# Tuning a nanobody against a cellobiose-specific IIA protein

A histidine sits among acidic, polar and hydrophobic side chains on a helical face of this target, the cellobiose-specific IIA component of a phosphotransferase system from Bacilli. All structures and binding effects below were computed rather than measured, so read them as predictions.

Target sequence: MNSEQAIFEIIANAGDARDLTYQALDQVAEGNIEKAFELVEQAEKTMDQAHNAQTKLIQQEIQGEKVDGSLLMVHAQDHLMTAISEHQMVKRMLPIFKKLMKAEAK

Starting nanobody: QVQLVESGGGLVQSGDSLRLSCTASGRTDSIWNIGWYRQAPGKRRELVADIKRGGSTSYADSVKGRFTISRDNTKDTVYLQMNSLKPEDTAVYYCNAIGSMYPEPYWGKGTQVTVSS

In silico complex, binder last:
Amino acid sequence: MNSEQAIFEIIANAGDARDLTYQALDQVAEGNIEKAFELVEQAEKTMDQAHNAQTKLIQQEIQGEKVDGSLLMVHAQDHLMTAISEHQMVKRMLPIFKKLMKAEAK
Amino acid sequence: QVQLVESGGGLVQSGDSLRLSCTASGRTDSIWNIGWYRQAPGKRRELVADIKRGGSTSYADSVKGRFTISRDNTKDTVYLQMNSLKPEDTAVYYCNAIGSMYPEPYWGKGTQVTVSS
């Protein structure tokens, strides 16, 4: 996998996963908690594509191949790491929101 | 933090089979990928096979059809079944894990596989 392809795959898939993660929060705000859980799961599957691209780069470096250390590659890593962090946060918040929504419905 | 322990290496003859095991402990739920690498004296470390958290696998061309990577139901142990071994497969085999939150590689200490002709 060349570095331009890896950068694109990481940025695009991390961005798509982030969008789905925030759509899940939007669904909570609309009262659609079950749809929110579905969107978080979809975000995780989308993020797998970015993980695959990053893993191939790590494996190339392990085998002694030169890996692109450009600012744009660093930017791609930042996209992935922040998307992972935001996704994990939302994933842990959903059960809490579900409990709060039940308490409000009393 | 992940610790990896390999087992199952040894001395065998050409055509024999061996099964390597890699047992992970610690924060194993943070593992995205587990792979087997091998390194013969004077050669670069090469990826032999890997298995991802979705179950997807990949193999080096030199081992396709002969080696199979698999994971047990707990996903704490990954196996490398090595069939039809050749002298060219002689190497130290290392288990590697790559994390999902932090893509830092974790390594086992390695297990020697020696295939005599």

Residues are numbered sequentially along each chain, not by an antibody scheme.

At the start, the nanobody's W32, in CDR1, lay against target D48, H51 and T55. In CDR2, D50 hydrogen-bonded to target Q59, and R53 formed a salt bridge with target E44. CDR3 covered the target's hydrophobic I58, M81 and I84, while framework residues Y37 and W107 met target I62. This design was the first running best.

## Candidate 1

The mutation was N to S at position 96, and predicted binding held. This CDR3 asparagine had only grazed target I62, and the shorter serine made no lasting contact. Nanobody R45 and P105 settled against I62, with no net benefit. The starting design stayed.

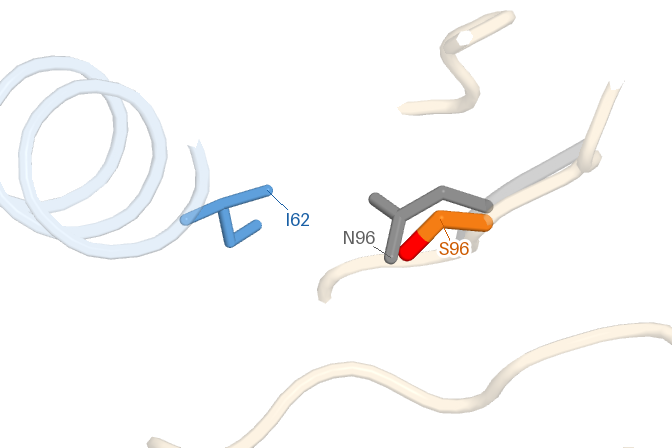
N to S at position 96 near target I62, with the old side chain gray, the new one orange and target residues blue. Here and below, any dashes link polar atoms that lie close in one sampled model; the text follows the consensus of the predictions, so the two can differ.

## Candidate 2

According to the model, R to M at position 53 with I to L at position 98 likely diminished binding greatly. Methionine could not keep the salt bridge to target E44, and leucine reshaped a CDR3 side chain that had rested on target I58. No reliable complex emerged to show which mattered, and both were dropped.

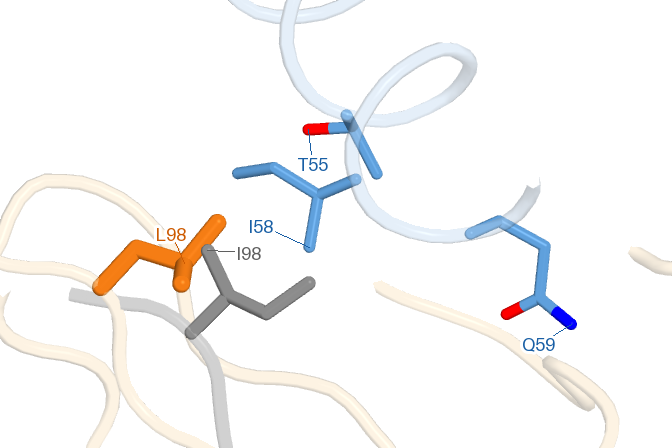
I to L at position 98, with target T55, I58 and Q59.

## Candidate 3

The mutant with K to R at position 52 and N to K at position 96 looked like a large step backward in the prediction. Nanobody K52 had leaned on target N52, and N96 had sat near target I62. Larger charged groups may have fitted poorly, but the binder's placement was too uncertain to tell. Neither was kept.

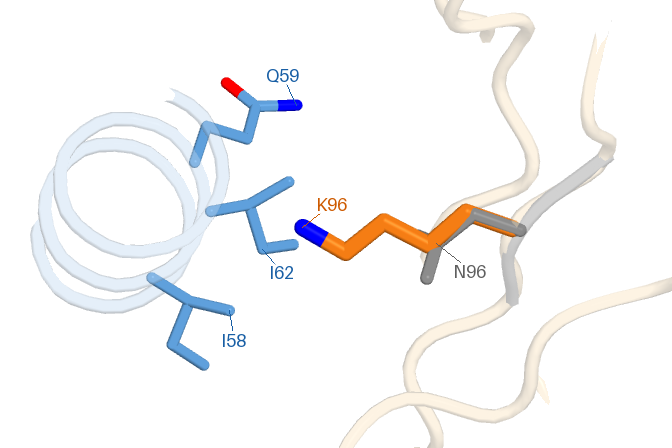
N to K at position 96, laid onto the earlier design's pose, with target I58, Q59 and I62.

## Candidate 4

The mutation was P to S at position 105, and computed binding was about unchanged. Serine gave up a glancing contact with target I62, while elsewhere in CDR3, Y102 reached target M81 and P103 left target Q54. The proline seemed dispensable here, but the running best stood.

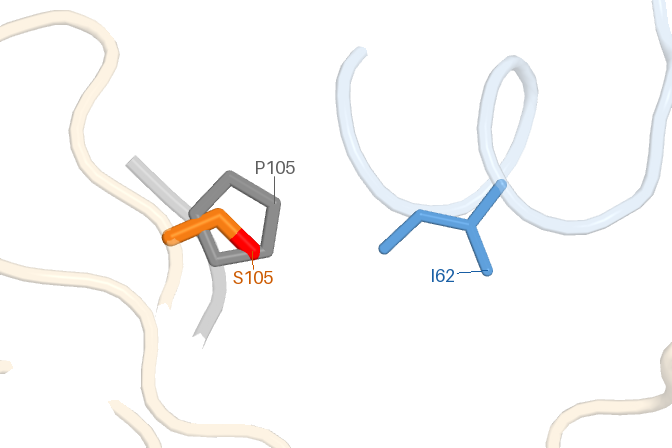
P to S at position 105, beside target I62.

## Candidate 5

By the model's account, N to R at position 33 with P to S at position 103 likely weakened binding severely. Nanobody N33 had touched target T55, and the P103 ring had nestled among target Q54, I58 and M81. Serine would offer that patch less nonpolar surface, though without a dependable structure neither mutation could be blamed. Both were discarded.

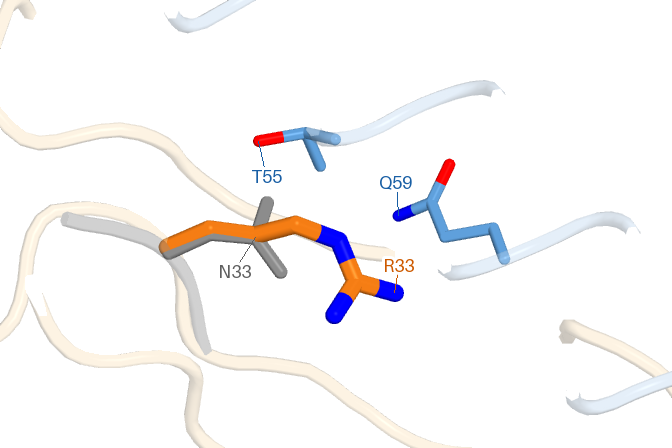
N to R at position 33, laid onto the earlier design's pose, with target T55 and Q59.

## Candidate 6

The mutant with T to I at position 57 and M to P at position 101 looked like an improvement in the model. Position 57, in CDR2, had no stable target contact before or after. Proline kept methionine's contacts with target I84 and Q88, and the backbone of nanobody G99 gained a hydrogen bond to target H51, although W32 lost its bond to target T55.

Proline restricts the backbone and may have held CDR3 in a useful shape, but this pair alone could not assign credit. Both mutations entered the running best.

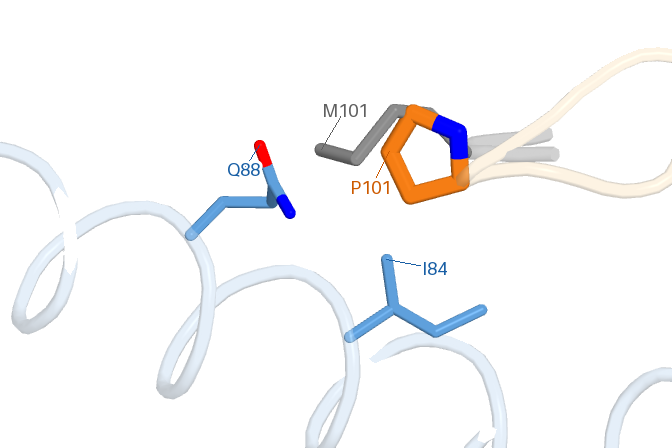
M to P at position 101, with the old binder laid onto the new pose beside target I84 and Q88.

## Candidate 7

The mutations were I to L at position 98 and G to L at position 99, and predicted binding worsened. Nanobody I98 had by now spanned target T55 and I58, whereas leucine reached only I58. Position 99 lost its backbone hydrogen bond to target H51, perhaps because glycine allows a geometry that leucine resists. Neither was retained.

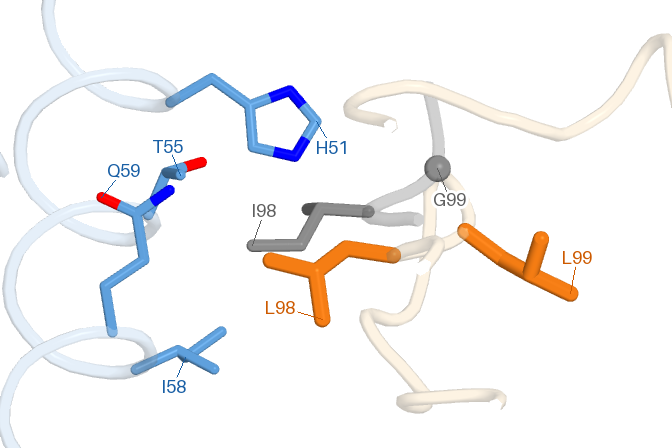
I to L at position 98 and G to L at position 99, with target H51, T55, I58 and Q59.

## Candidate 8

According to the model, G to Y at position 99 with P to V at position 103 likely reduced binding sharply. The glycine had bonded to target H51, and the proline had pressed against target H51, Q54 and M81. Replacing both may have distorted CDR3, though no trustworthy pose was available to confirm it. The running best remained.

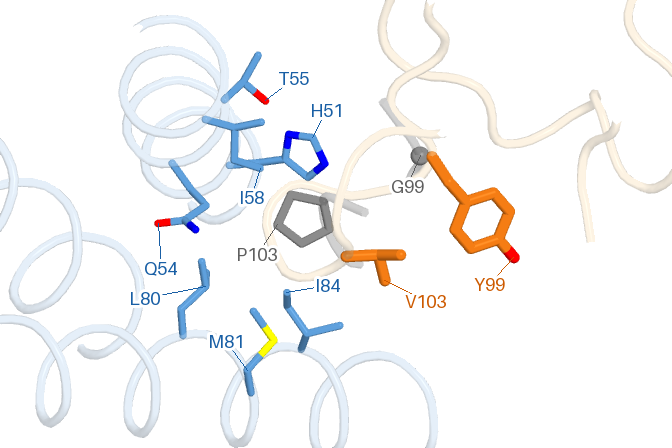
G to Y at position 99 and P to V at position 103, laid onto the earlier design's pose, with target residues including H51, Q54 and M81.

## Candidate 9

The mutant with I to L at position 98 and S to N at position 100 looked like a step backward when modelled. Leucine again kept target I58 but lost T55, while asparagine, like serine, merely brushed target H51. Nanobody G99 and P103 both lost hold of that histidine. Leucine at 98 was a recurring suspect, though never tested alone. The pair was dropped.

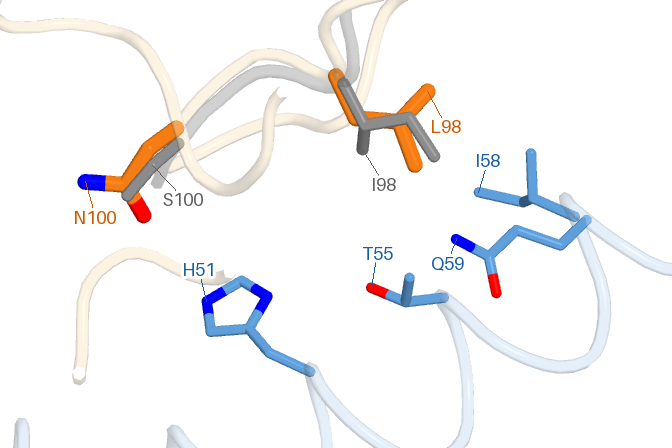
I to L at position 98 and S to N at position 100, with target H51, T55, I58 and Q59.

## Candidate 10

The mutations were W to F at position 32 and Y to S at position 102, and expected binding declined. Phenylalanine still covered target D48, H51 and N52 but no longer reached T55. Serine only skimmed target M81, where tyrosine had covered M81 and I84. Either loss of packing surface could explain the result, and neither mutation was kept.

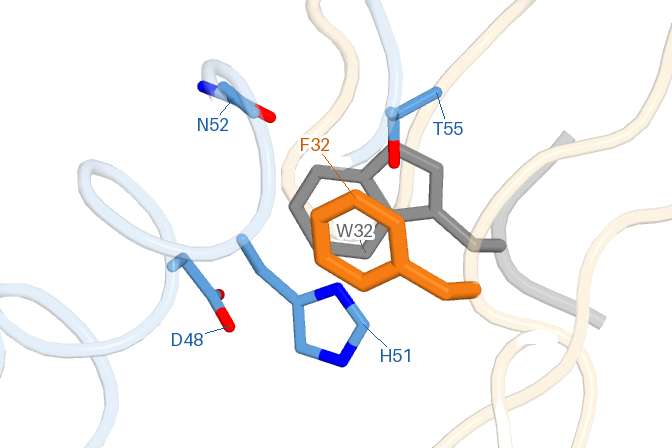
W to F at position 32, with target D48, H51, N52 and T55.

## Candidate 11

By the model's account, P to R at position 101 with Y to H at position 102 likely diminished binding. The old pair had lain across target M81, I84 and Q88. Arginine instead brought a positive charge near target R92, and histidine found no steady partner. Repulsion and lost hydrophobic contact were both plausible costs, and the running best stood.

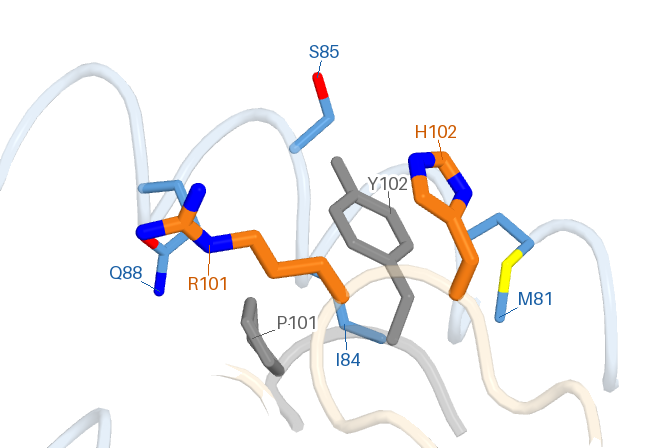
P to R at position 101 and Y to H at position 102, with target M81, I84, S85 and Q88.

## Candidate 12

The mutant with W to H at position 32 looked like a wash in the prediction. Of tryptophan's broad footprint, histidine kept the packing against target H51, and it added a hydrogen bond to target N52. That bond may have compensated for the smaller ring. Tryptophan stayed.

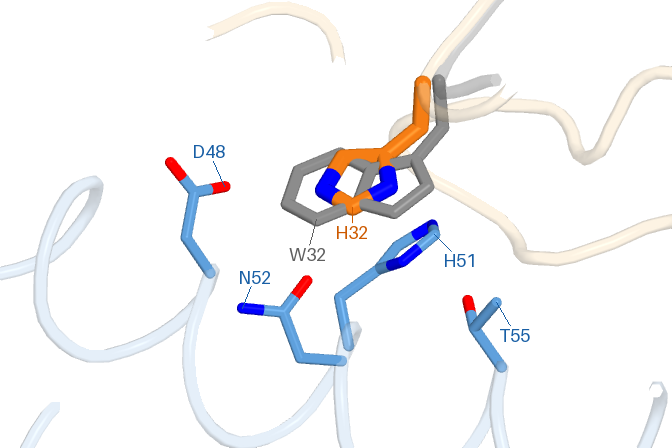
W to H at position 32, with target D48, H51, N52 and T55.

## Candidate 13

The mutations were R to T at position 53 and P to F at position 101, and computed binding fell steeply. Threonine abandoned arginine's salt bridge, made with target D48 in the running best. Phenylalanine touched target S85 as well as I84 and Q88, but nanobody G99 lost target H51 and Y102 lost target M81. The wider contact apparently could not offset the losses, and both mutations were discarded.

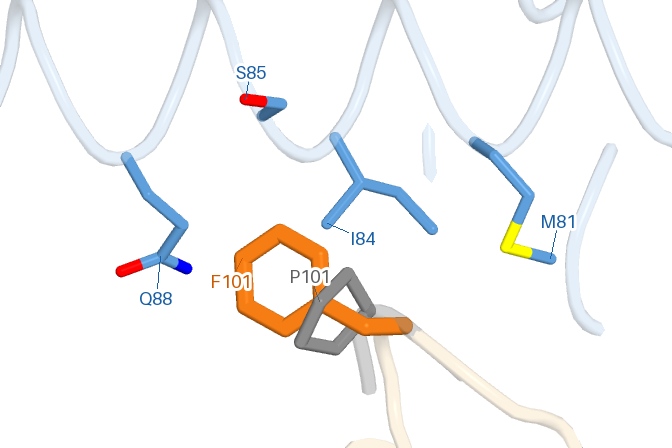
P to F at position 101, with the old binder laid onto the new pose beside target M81, I84, S85 and Q88.

## Candidate 14

According to the model, Y to H at position 102 likely weakened binding. Histidine kept target M81 but lost I84, and neighboring P103 slipped off target H51. This single mutation suggested that the nonpolar patch preferred tyrosine's larger, more hydrophobic ring, which was retained.

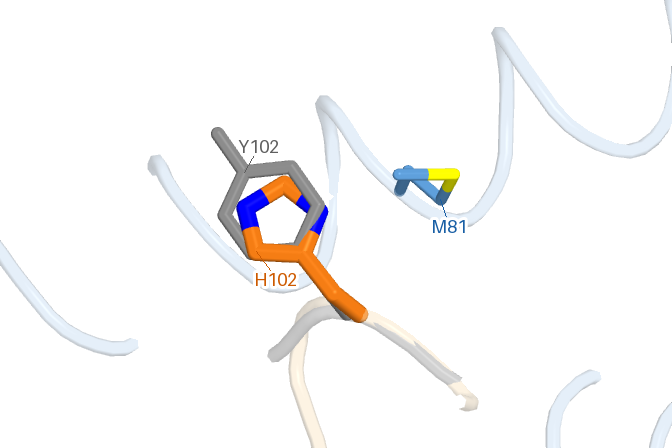
Y to H at position 102, with the old binder laid onto the new pose beside target M81.

## Candidate 15

The mutant with W to L at position 32 looked like a setback in the model. Leucine touched only target H51, giving up D48, N52 and T55. Histidine had been tolerated despite also being smaller, so leucine's shortcoming may have been its lack of a flat ring or a hydrogen-bonding group. The running best was unchanged.

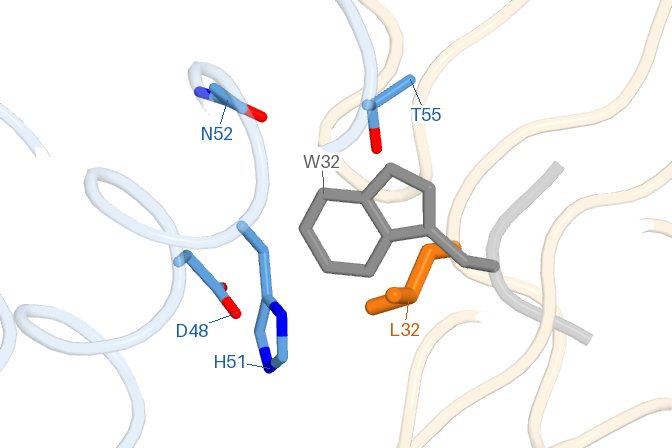
W to L at position 32, with target D48, H51, N52 and T55.

## Candidate 16

The mutations were D to E at position 50 and G to P at position 99, and predicted binding worsened greatly. Glutamate preserved the hydrogen bond to target Q59. Proline, which is rigid and lacks a backbone NH, lost the bond to target H51, while nanobody I98 left target I58 and P103 left target M81. The losses pointed toward position 99, and neither mutation advanced.

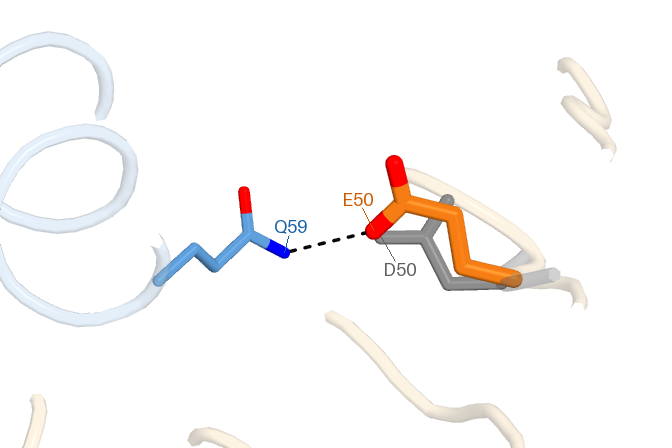
D to E at position 50, beside target Q59.

## Candidate 17

By the model's account, S to Y at position 100 likely enhanced binding. Serine had scarcely reached target H51, whereas tyrosine hydrogen-bonded to target E44. Its long side chain presumably carried a hydroxyl to a carboxylate beyond serine's reach. The mutation joined the running best.

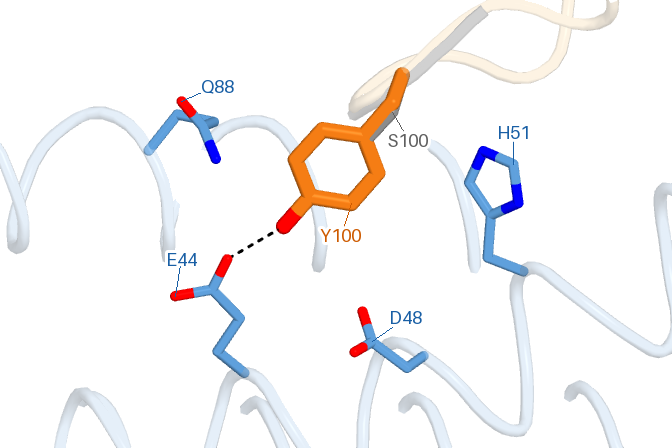
S to Y at position 100, with target E44, D48, H51 and Q88.

## Candidate 18

The mutant with D to E at position 50 looked like a draw in the prediction. Either acid could hydrogen-bond to target Q59, so the extra length seemed immaterial. This strengthened the case against proline in candidate 16, although the background now differed at position 100. Aspartate stayed.

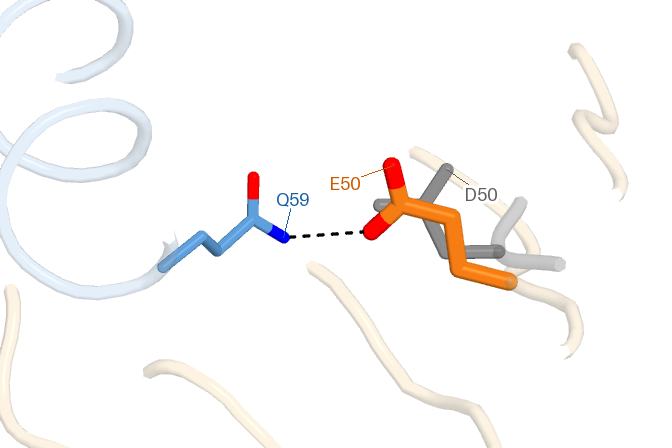
D to E at position 50, beside target Q59.

## Candidate 19

The mutation was P to M at position 101, and modelled binding worsened. The restored methionine kept target I84 but lost Q88 and the backbone hydrogen bond that proline now made with target H51. Nanobody Y100 also lost target E44, and Y102 lost target M81. This reversion isolated proline's contribution and supported the idea that it organized its neighbors. Proline was kept.

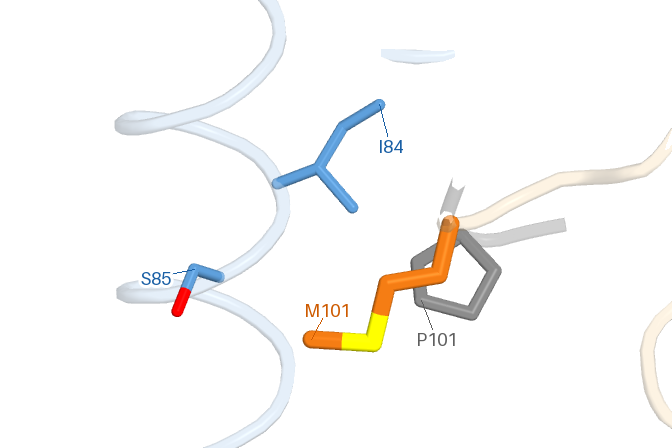
P to M at position 101, with the old binder laid onto the new pose beside target I84 and S85.

## The resulting design

Candidate 17 was the overall best, carrying T to I at position 57, S to Y at position 100 and M to P at position 101. It was predicted to bind far better than the start, with moderate confidence in the interface. The contribution of I57 was never isolated.

Final nanobody: QVQLVESGGGLVQSGDSLRLSCTASGRTDSIWNIGWYRQAPGKRRELVADIKRGGSISYADSVKGRFTISRDNTKDTVYLQMNSLKPEDTAVYYCNAIGYPYPEPYWGKGTQVTVSS

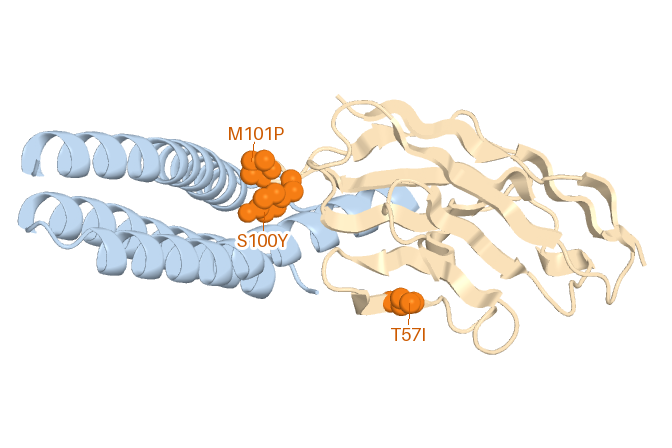
The whole final complex, with the target pale blue, the binder pale orange and side chains that differ from the start as orange spheres.

## What this target wants

The predictions favored a CDR3 fitted closely around target H51 and across the hydrophobic M81 and I84. The clearest support was for tyrosine at binder position 100 to reach target E44, proline at 101, probably to shape the loop, and tyrosine at 102 to cover the nonpolar patch. Binder I98, G99 and P103 also seemed worth preserving, though they were only changed alongside other residues.

Outside CDR3, the models favored tryptophan or histidine at position 32 and accepted either acid at 50, opposite target Q59. Paired mutations suggested keeping arginine at 53, facing target E44 and D48. Framework residues Y37, R45 and W107 surrounded target I62 but were never varied.

The predictions argued against leucine at 32, smaller polar residues at 102, a positive charge at 101 near target R92, and bulky or rigid replacements for glycine at 99.